Q: How does a binder grip a mostly helical surface where acidic side chains lie among a tryptophan and several aliphatic residues? The nonpolar parts invite burial, but carboxylates are costly to cover without polar partners. That is the problem at this site on an SGNH hydrolase-type esterase domain-containing protein from Bacillota.

The target is: MKKHIVCFGDSNTHGYCARTGGRFGEEQRWTCLLQNKLGEEYLIIEEGLSGRTTCFSDPIHEGLNGLEYIYPCLMSHEPVDLLVIMLGTNDTKERFGSSAACIALGLKRLVQKAMATVDCWRGGRANILIVTPQNIHPNYARTEIAETMGAGCAQKSEKLAEEFRKIAELMGCHYLDGNKVITAEPNDIDYMHLTEQGHWQLAEALAEDIREILS

The starting binder, a nanobody, is: QVQLQESGGGLVQAGGSLRLSCTTSGRTFDINTLSWFRQAPGEEREFVGAISASNDSTYYADSVKGRFTISRDNAKNTFYLQMNSLKTEDTAVYYCAALVPGGGNPGSYEVYWGQGTQVTVSS

Predicted starting complex, target first:
């Protein structure tokens, strides 16, 4: 049977394209590119939702709290061989009032709940890869997206890699820092969403890491 | 360690063609991605294109799509940038780069750079 990989994320997993306001196609977004690179022994399951956070409920956008959705998500896709979490970008929004360290505690809670969803895991063993998303560029503050993101997001995002690495080590998760593998800048419209190049680069690195993890 | 060395740069007329080579040495089995970048005077370094070491899929910047092609010869540890229909805007120092996993930890990646080769496109 195919190895099931659940990609749990936000707009950068959904494939939001800032230039068009739409969604990158199946030949462009990293989840679909990853499926092609890994081949028929794997099933990549897309669970990207624009705006999703690790654990923060958004008072103006319902349904975006990752912690609230992770249980039905994992159980709906059982058996799960690997859960890939790429979140944190939306957690930096000013209205949540959280530091990078608090965002990492939110990620820890999400990981704990995923691990505790014992019936979803193939072989009964939780297997999680934490991916730090590409940092938000400071120029986002000069764009229209700043109206909903608020201040301070770029500075918070720059601290996430160190904090998330600590959580991955503590929880026994695999880890990838997206900033190490994505050399493309974020797009020049909102400065926080991946470009087509960024999607390609991320898929290339994830394919290698996933083959090693599930070998 | 991976070492990279570019060659093949030079002067070419607009509309002409030029082929750059990048020879890799050292820990080449671990290379994930091979890339070309370029930098014009006073400009920031710009991505040109990349090739996957695992399946040879390629990706190109919009400014060069349809004109530039990346390929490689694993027997020679060399990859190439074929540049056709060159424009004066393509004048730059061209760099090759390798993305390499950093030893026994999957989350650790390093980028190694060549020293660059000059391409000048005259009108």
């Amino acid at each position: 049977m195919k190895k099931h990989i659940v990609c749990f994320g936000d707009s950068n997993t959904h494939g939001y394209c800032a230039r068009t306001g739409g969604r990158f196609g199946e030949e462009q977004r990293w989840t679909c590119l990853l499926q092609n690179k890994l081949g028929e022994e794997y099933l990549i399951i897309e669970e990207g939702l624009s705006g999703r956070t690790t654990c923060f409920s958004d008072p103006i956008h319902e349904g975006l709290n990752g912690l609230e959705y992770i249980y039905p998500c994992l159980m709906s896709h059982e058996p799960v061989d690997l859960l890939v979490i790429m979140l944190g970008t939306n957690d930096t929004k000013e209205r949540f009032g959280s530091s990078a360290a608090c965002i990492a505690l939110g990620l820890k809670r999400l990981v704990q709940k995923a691990m505790a969803t014992v019936d979803c895991w193939r072989g009964g063993r939780a297997n999680i890869l934490i991916v730090t998303p590409q940092n938000i560029h400071p120029n986002y503050a000069r764009t229209e997206i700043a109206e909903t993101m608020g201040a301070g997001c770029a500075q918070k995002s720059e601290k996430l890699a160190e904090e998330f690495r600590k959580i991955a080590e503590l929880m026994g998760c695999h880890y990838l820092d997206g900033n190490k593998v994505i050399t493309a800048e974020p797009n020049d419209i909102d400065y926080m969403h991946l470009t087509e190049q960024g999607h390609w680069q991320l898929a290339e690195a994830l394919a290698e890491d996933i083959r090693e993890i599930l070998s | 360690q991976v070492q990279l060395q570019e060659s093949g740069g030079g002067l070419v007329q607009a509309g002409g063609s030029l082929r750059l080579s990048c020879t890799t040495s050292g820990r080449t089995f671990d290379i994930n991605t091979l890339s070309w970048f370029r930098q014009a005077p006073g400009e920031e370094r710009e991505f040109v294109g990349a090739i996957s070491a695992s399946n040879d899929s390629t990706y190109y910047a919009d400014s060069v799509k349809g004109r530039f092609t990346i390929s490689r010869d694993n027997a020679k540890n060399t990859f190439y940038l074929q540049m056709n229909s060159l424009k004066t805007e393509d004048t730059a120092v061209y760099y090759c780069a390798a993305l390499v996993p950093g030893g026994g930890n999957p989350g650790s990646y390093e980028v190694y750079w060549g020293q660059g080769t000059q391409v000048t496109v005259s009108s």

A: Packing and polar pairing have to be judged together. All structures and binding outcomes here are computed predictions, with no experimental support. Residues are numbered sequentially along each chain, not by an antibody scheme. Each candidate is made from, and compared with, the best design so far, called the incumbent.

Q: The first candidate combines Y to R at position 59, in CDR2, with Y to I at position 109, in CDR3. What do those tyrosines touch?

A: Y59 lies against target E196, Q197 and W200, hydrogen bonding to the Q197 backbone. Y109 contacts target L176, K180 and V181 and hydrogen bonds to D209. The pair is predicted to weaken binding greatly, and no reliable bound arrangement emerges. Lost aromatic packing is a plausible cause, but this candidate cannot divide the blame.

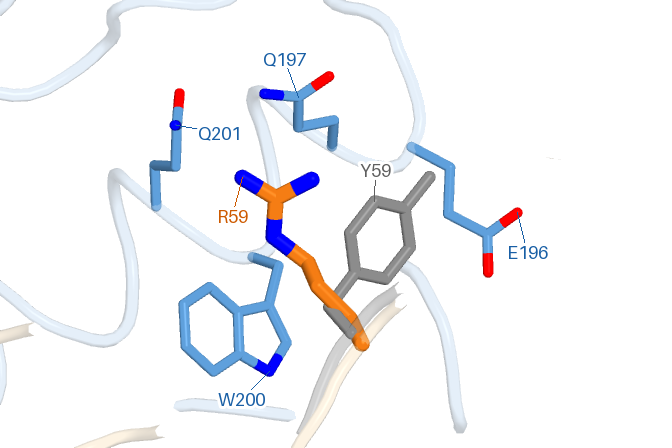
Y to R at position 59, overlaid on the earlier pose near target E196, Q197 and W200, with the old side chain gray, the new one orange and target residues blue. Throughout, dashed lines are the polar contacts of just the one model drawn; a bond that most other predictions lack is treated as absent in the text.

Q: In CDR1, T33 rests on target W200. What about T to R at position 33?

A: That is predicted to be severely damaging. The binder can no longer be placed with confidence, perhaps because a long, charged side chain does not fit beside the tryptophan.

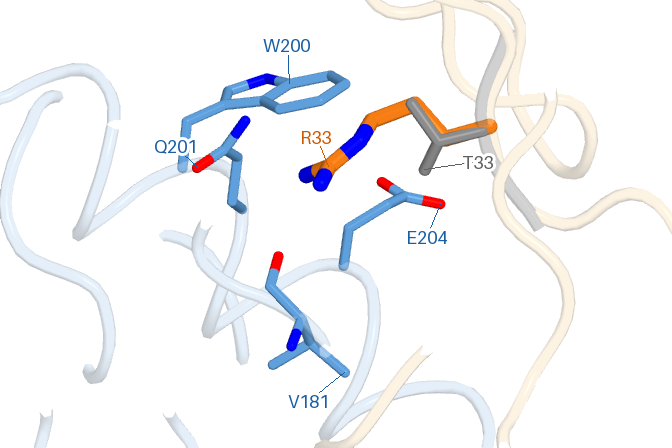
T to R at position 33, overlaid on the earlier pose near target V181, W200, Q201 and E204.

Q: And L to V at position 99, where the CDR3 leucine meets target V181?

A: This is expected to be a weaker binder, so the starting design remains the incumbent. Its docking is uncertain, but valine is shorter and may fail to reach the nonpolar partner.

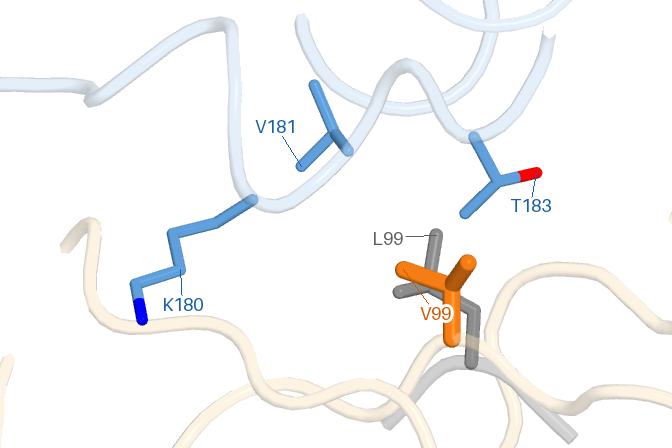
L to V at position 99, with target K180, V181 and T183.

Q: P106 in CDR3 only grazes target Y175. How does P to I at position 106 fare?

A: It is predicted to strengthen binding greatly and becomes the incumbent. I106 nestles against target D209, E212 and I213, while binder Y109 adds contact with target A205. Binder G107 gives up its backbone hydrogen bond to target Y175. The loop probably gains more by covering target I213 and the carbon stems of the acidic residues than it loses with that bond.

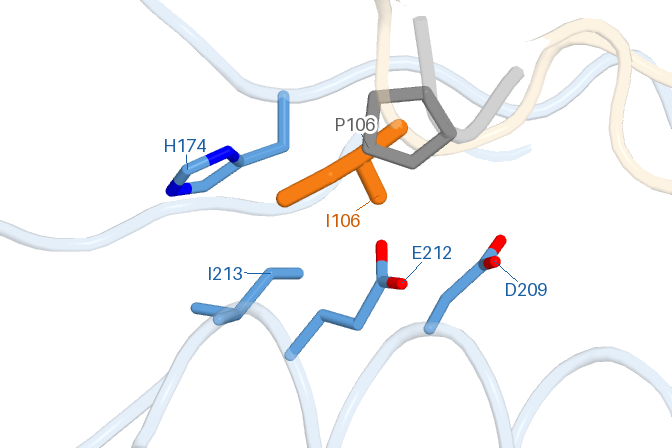
P to I at position 106, with target H174, D209, E212 and I213.

Q: With isoleucine on that patch, what follows from I to L at position 106?

A: The substitution is computed to be unfavorable, and isoleucine stays. Leucine lies against target E169 and Y175 instead, and the bond from binder G107 to target Y175 returns. The two side chains are isomers, so shape seems to matter: branching next to the backbone may suit the helical patch better.

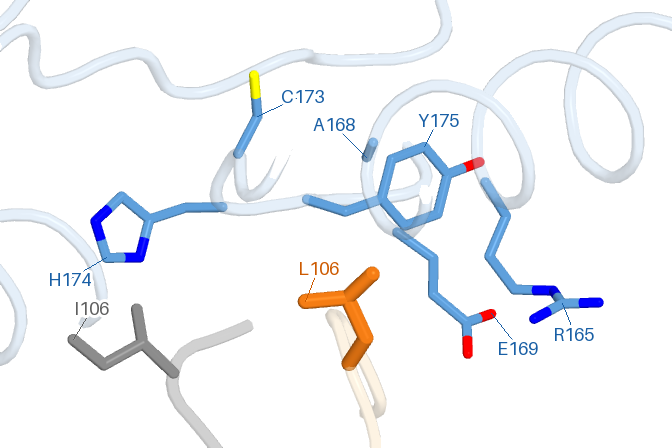
I to L at position 106, with the old binder overlaid on the new pose near target E169, H174 and Y175.

Q: N55 in CDR2 has no lasting target contact. What does N to D at position 55 do?

A: The result is expected to be a much stronger binder, and it takes over as incumbent. D55 forms a salt bridge with target K37. It also sits near the like charge of target E204, but the attraction apparently outweighs that repulsion. Even an acidic surface can reward an acid placed beside a lysine.

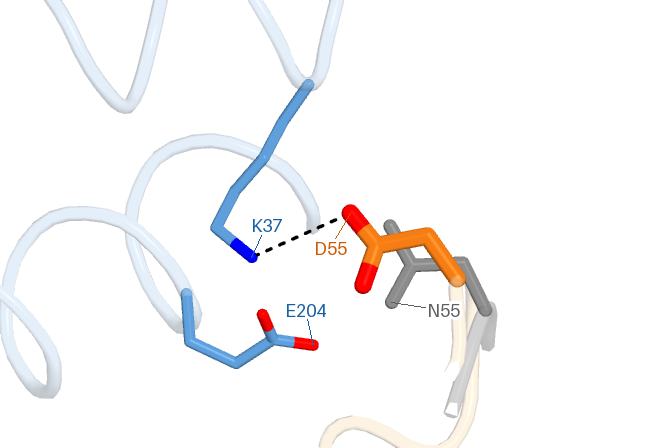
N to D at position 55, with target K37 and E204.

Q: Next door, S54 brushes target E204 and R211. What about S to A at position 54?

A: It is predicted to be tolerated, with no gain, and is not kept. Alanine retains only a glancing contact with target R211, suggesting that the hydroxyl contributes little.

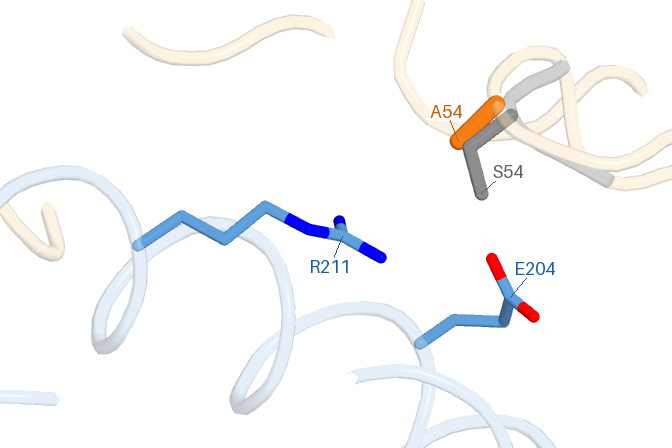
S to A at position 54, with target E204 and R211.

Q: How about N to R at position 105, a CDR3 residue without a steady target partner?

A: Predicted binding is essentially unchanged, so the incumbent stands. Arginine finds no stable partner either. Extra positive charge alone does not appear to help here.

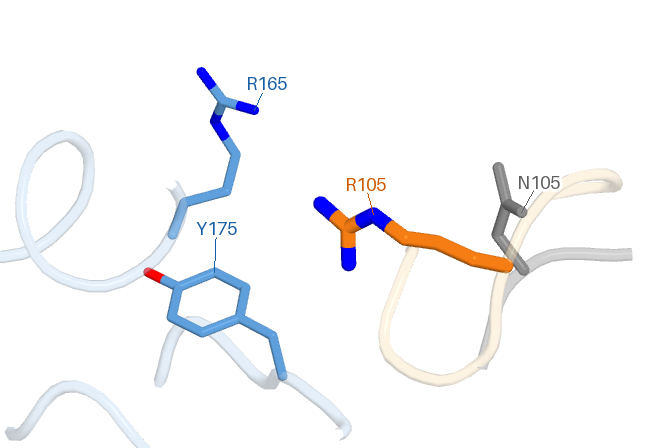
N to R at position 105, with target R165 and Y175.

Q: Another candidate pairs P to R at position 101 with V to Q at position 111, both in CDR3. P101 leans on target E208, while V111 makes no consistent contact. What happens?

A: Together they are predicted to be advantageous, and both are carried forward. R101 still leans on target E208 and forms salt bridges with E208, D209 and E212, while Q111 just reaches target T183. Hydrogen bonds also form from binder N32 to target E208 and from the binder's G107 backbone to target D209. The new polar contacts may help, as may freeing the loop from proline, but neither substitution can be credited alone.

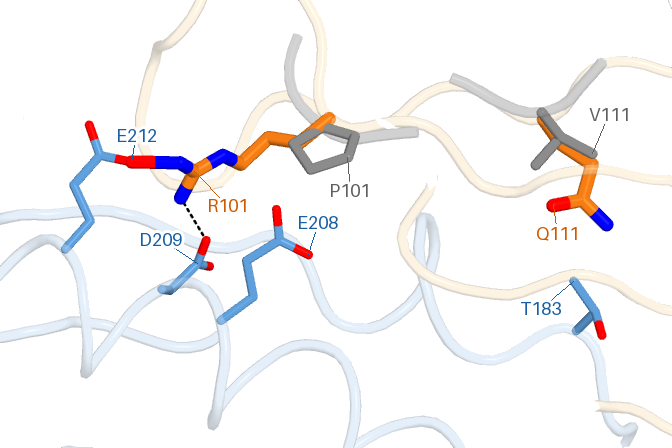
P to R at position 101 and V to Q at position 111, with target T183, E208, D209 and E212.

Q: In this incumbent, S54 hydrogen bonds to target E204. What comes of S to G at position 54?

A: The two designs are level by the score, and serine is retained. Glycine has no persistent contact, so that bond looks dispensable, possibly because water can replace it.

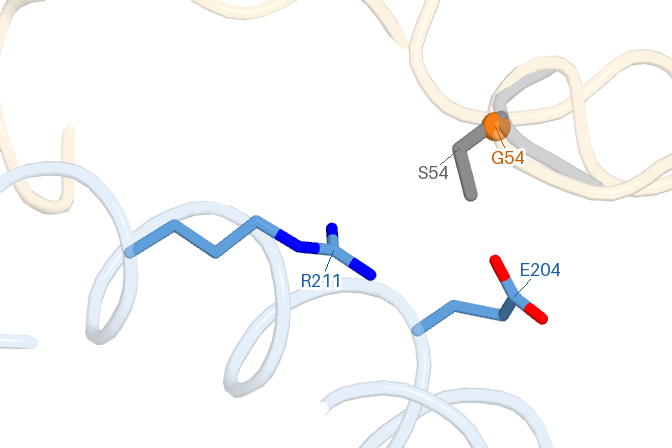
S to G at position 54, with target E204 and R211.

Q: What about Y to R at position 59 alone? The tyrosine still covers target E196, Q197 and W200 and bonds to the Q197 backbone.

A: This substitution is predicted to be tolerated, though it does not displace the incumbent. Arginine keeps contact with target E196 and W200, forms a salt bridge with E196 and hydrogen bonds to the E27 backbone. Binder T33, F37 and F47 gain packing, while binder S54 and S57 lose hydrogen bonds, so the effects may cancel. This points toward position 109 as the trouble in the first candidate, although the surrounding sequence now differs.

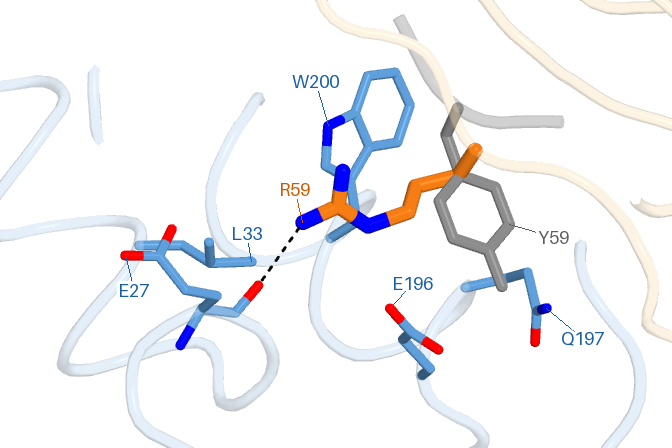
Y to R at position 59, with target E27, E196, Q197 and W200.

Q: Suppose A to R at position 53, in CDR2, comes with R to N at position 101. A53 skims target E204, and R101 pairs with target E208, D209 and E212.

A: The combination is computed to be neutral and is not adopted. R53 also only skims target E204, while N101 rests against target E208 and hydrogen bonds to it. The salt bridges seem replaceable, unless the arginine at position 53 somehow compensates.

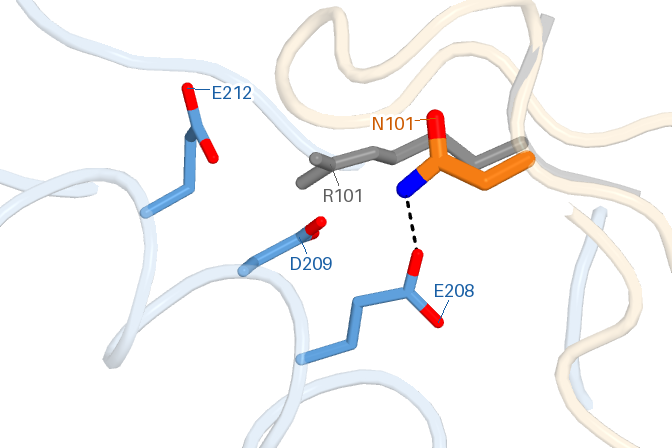
R to N at position 101, with target E208, D209 and E212.

Q: Starting from the same salt bridges, what does R to Y at position 101 do by itself?

A: It is expected to bind about equally well, so arginine stays. Tyrosine lies along target E208 and hydrogen bonds to D209. Packing plus a polar contact appears sufficient at this position, without a positive charge.

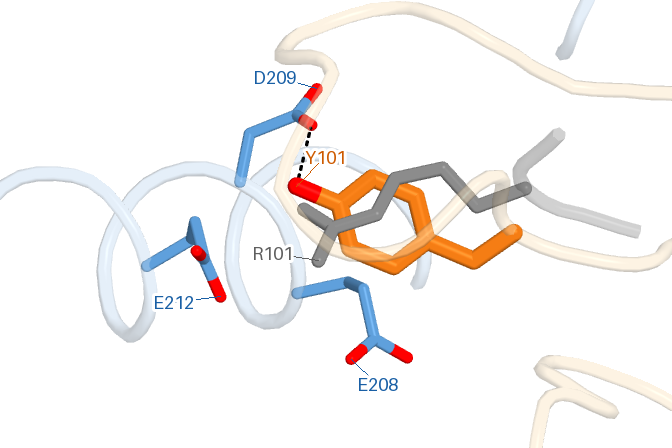
R to Y at position 101, with target E208, D209 and E212.

Q: Now take N to H at position 32, in CDR1, with I to L at position 106. What do the old residues hold?

A: N32 sits against target E204 and hydrogen bonds to its backbone and to E208. I106 covers target H174, D209, E212 and I213. The candidate is inferior by the score and is set aside. H32 keeps the packing but neither bond, L106 merely brushes target Y175, and binder G107 loses its bond to target D209. Leucine's earlier result makes it a suspect, but histidine's share is unresolved.

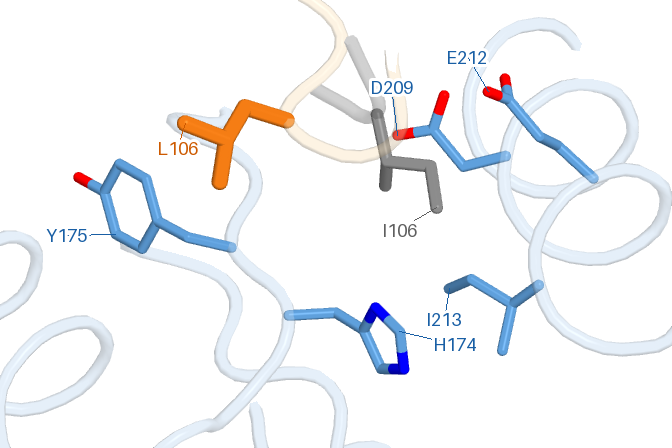
I to L at position 106, with target H174, Y175, D209, E212 and I213.

Q: Y109 fits against target L176, V181, A205 and D209, hydrogen bonding to D209 and the A205 backbone. What about Y to R at position 109?

A: Binding is predicted to weaken, so tyrosine remains. Arginine preserves the contact with target V181 and the bond to A205, and makes a salt bridge with D209. The rest of the packing disappears, and binder contacts around target E204 rearrange. A charge pair apparently cannot replace the ring's broad nonpolar face.

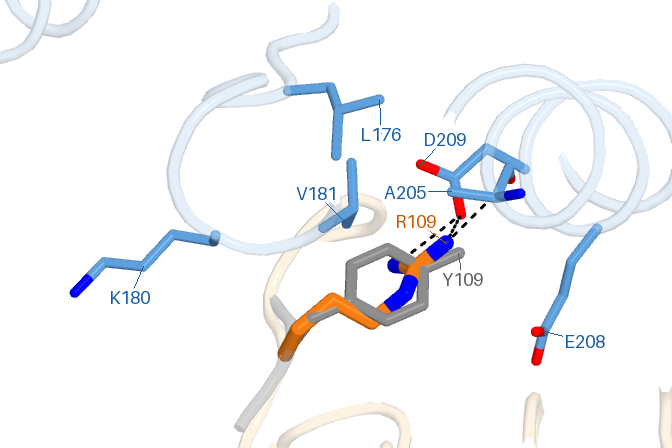
Y to R at position 109, with target L176, V181, A205 and D209.

Q: And A to R at position 53 alone, where alanine has only a faint contact with target E204?

A: Predicted binding hardly moves, and alanine is kept. Arginine grazes target E208 without forming a salt bridge, which probably explains the lack of benefit.

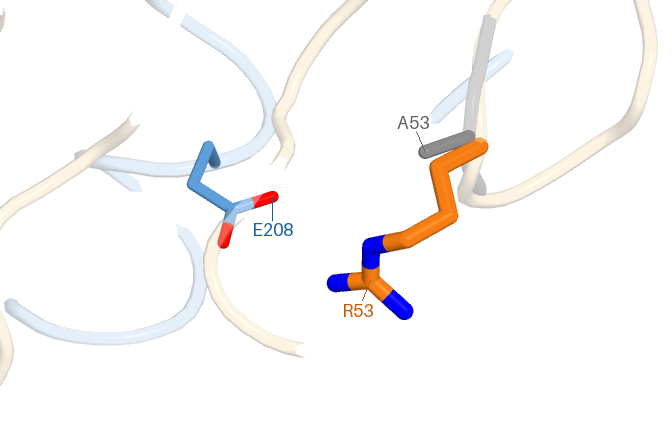
A to R at position 53, with target E208.

Q: Which design comes out best overall?

A: It carries N to D at position 55, P to R at position 101, P to I at position 106 and V to Q at position 111. Its interface is modelled with confidence, and it is expected to be a much stronger binder than the start.

Its sequence is: QVQLQESGGGLVQAGGSLRLSCTTSGRTFDINTLSWFRQAPGEEREFVGAISASDDSTYYADSVKGRFTISRDNAKNTFYLQMNSLKTEDTAVYYCAALVRGGGNIGSYEQYWGQGTQVTVSS

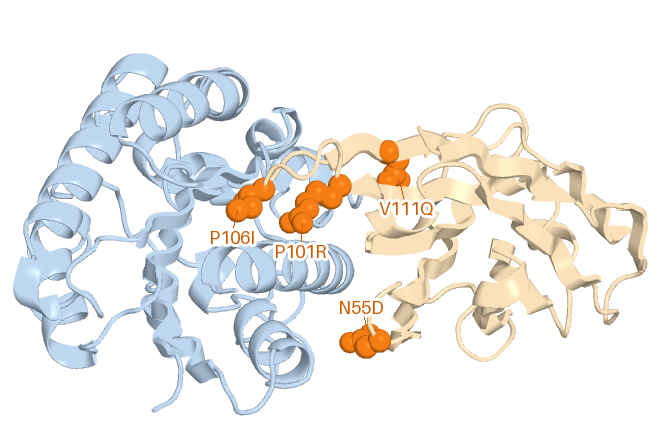
The whole final complex, with the target pale blue, the binder pale orange and side chains that differ from the start as orange spheres.

Q: What does this target want from a binder?

A: The predictions favor well-fitted nonpolar packing with carefully placed polar groups. In CDR3, that means isoleucine at position 106 against target I213, tyrosine at 109 across target L176, V181 and A205, and leucine at 99 on target V181. In CDR2, they favor aspartate at 55 facing target K37. Around target W200, compact threonine suits binder position 33, while 59 accepts tyrosine or arginine. Binder position 101 accepts side chains that combine packing with a polar contact, and 53, 54 and 105 are indifferent to the substitutions tried.

The predictions argue against arginine at binder positions 33 or 109, valine at 99 and leucine at 106. They also give no reason to add positive charge simply because the site is acidic, especially where it costs packing.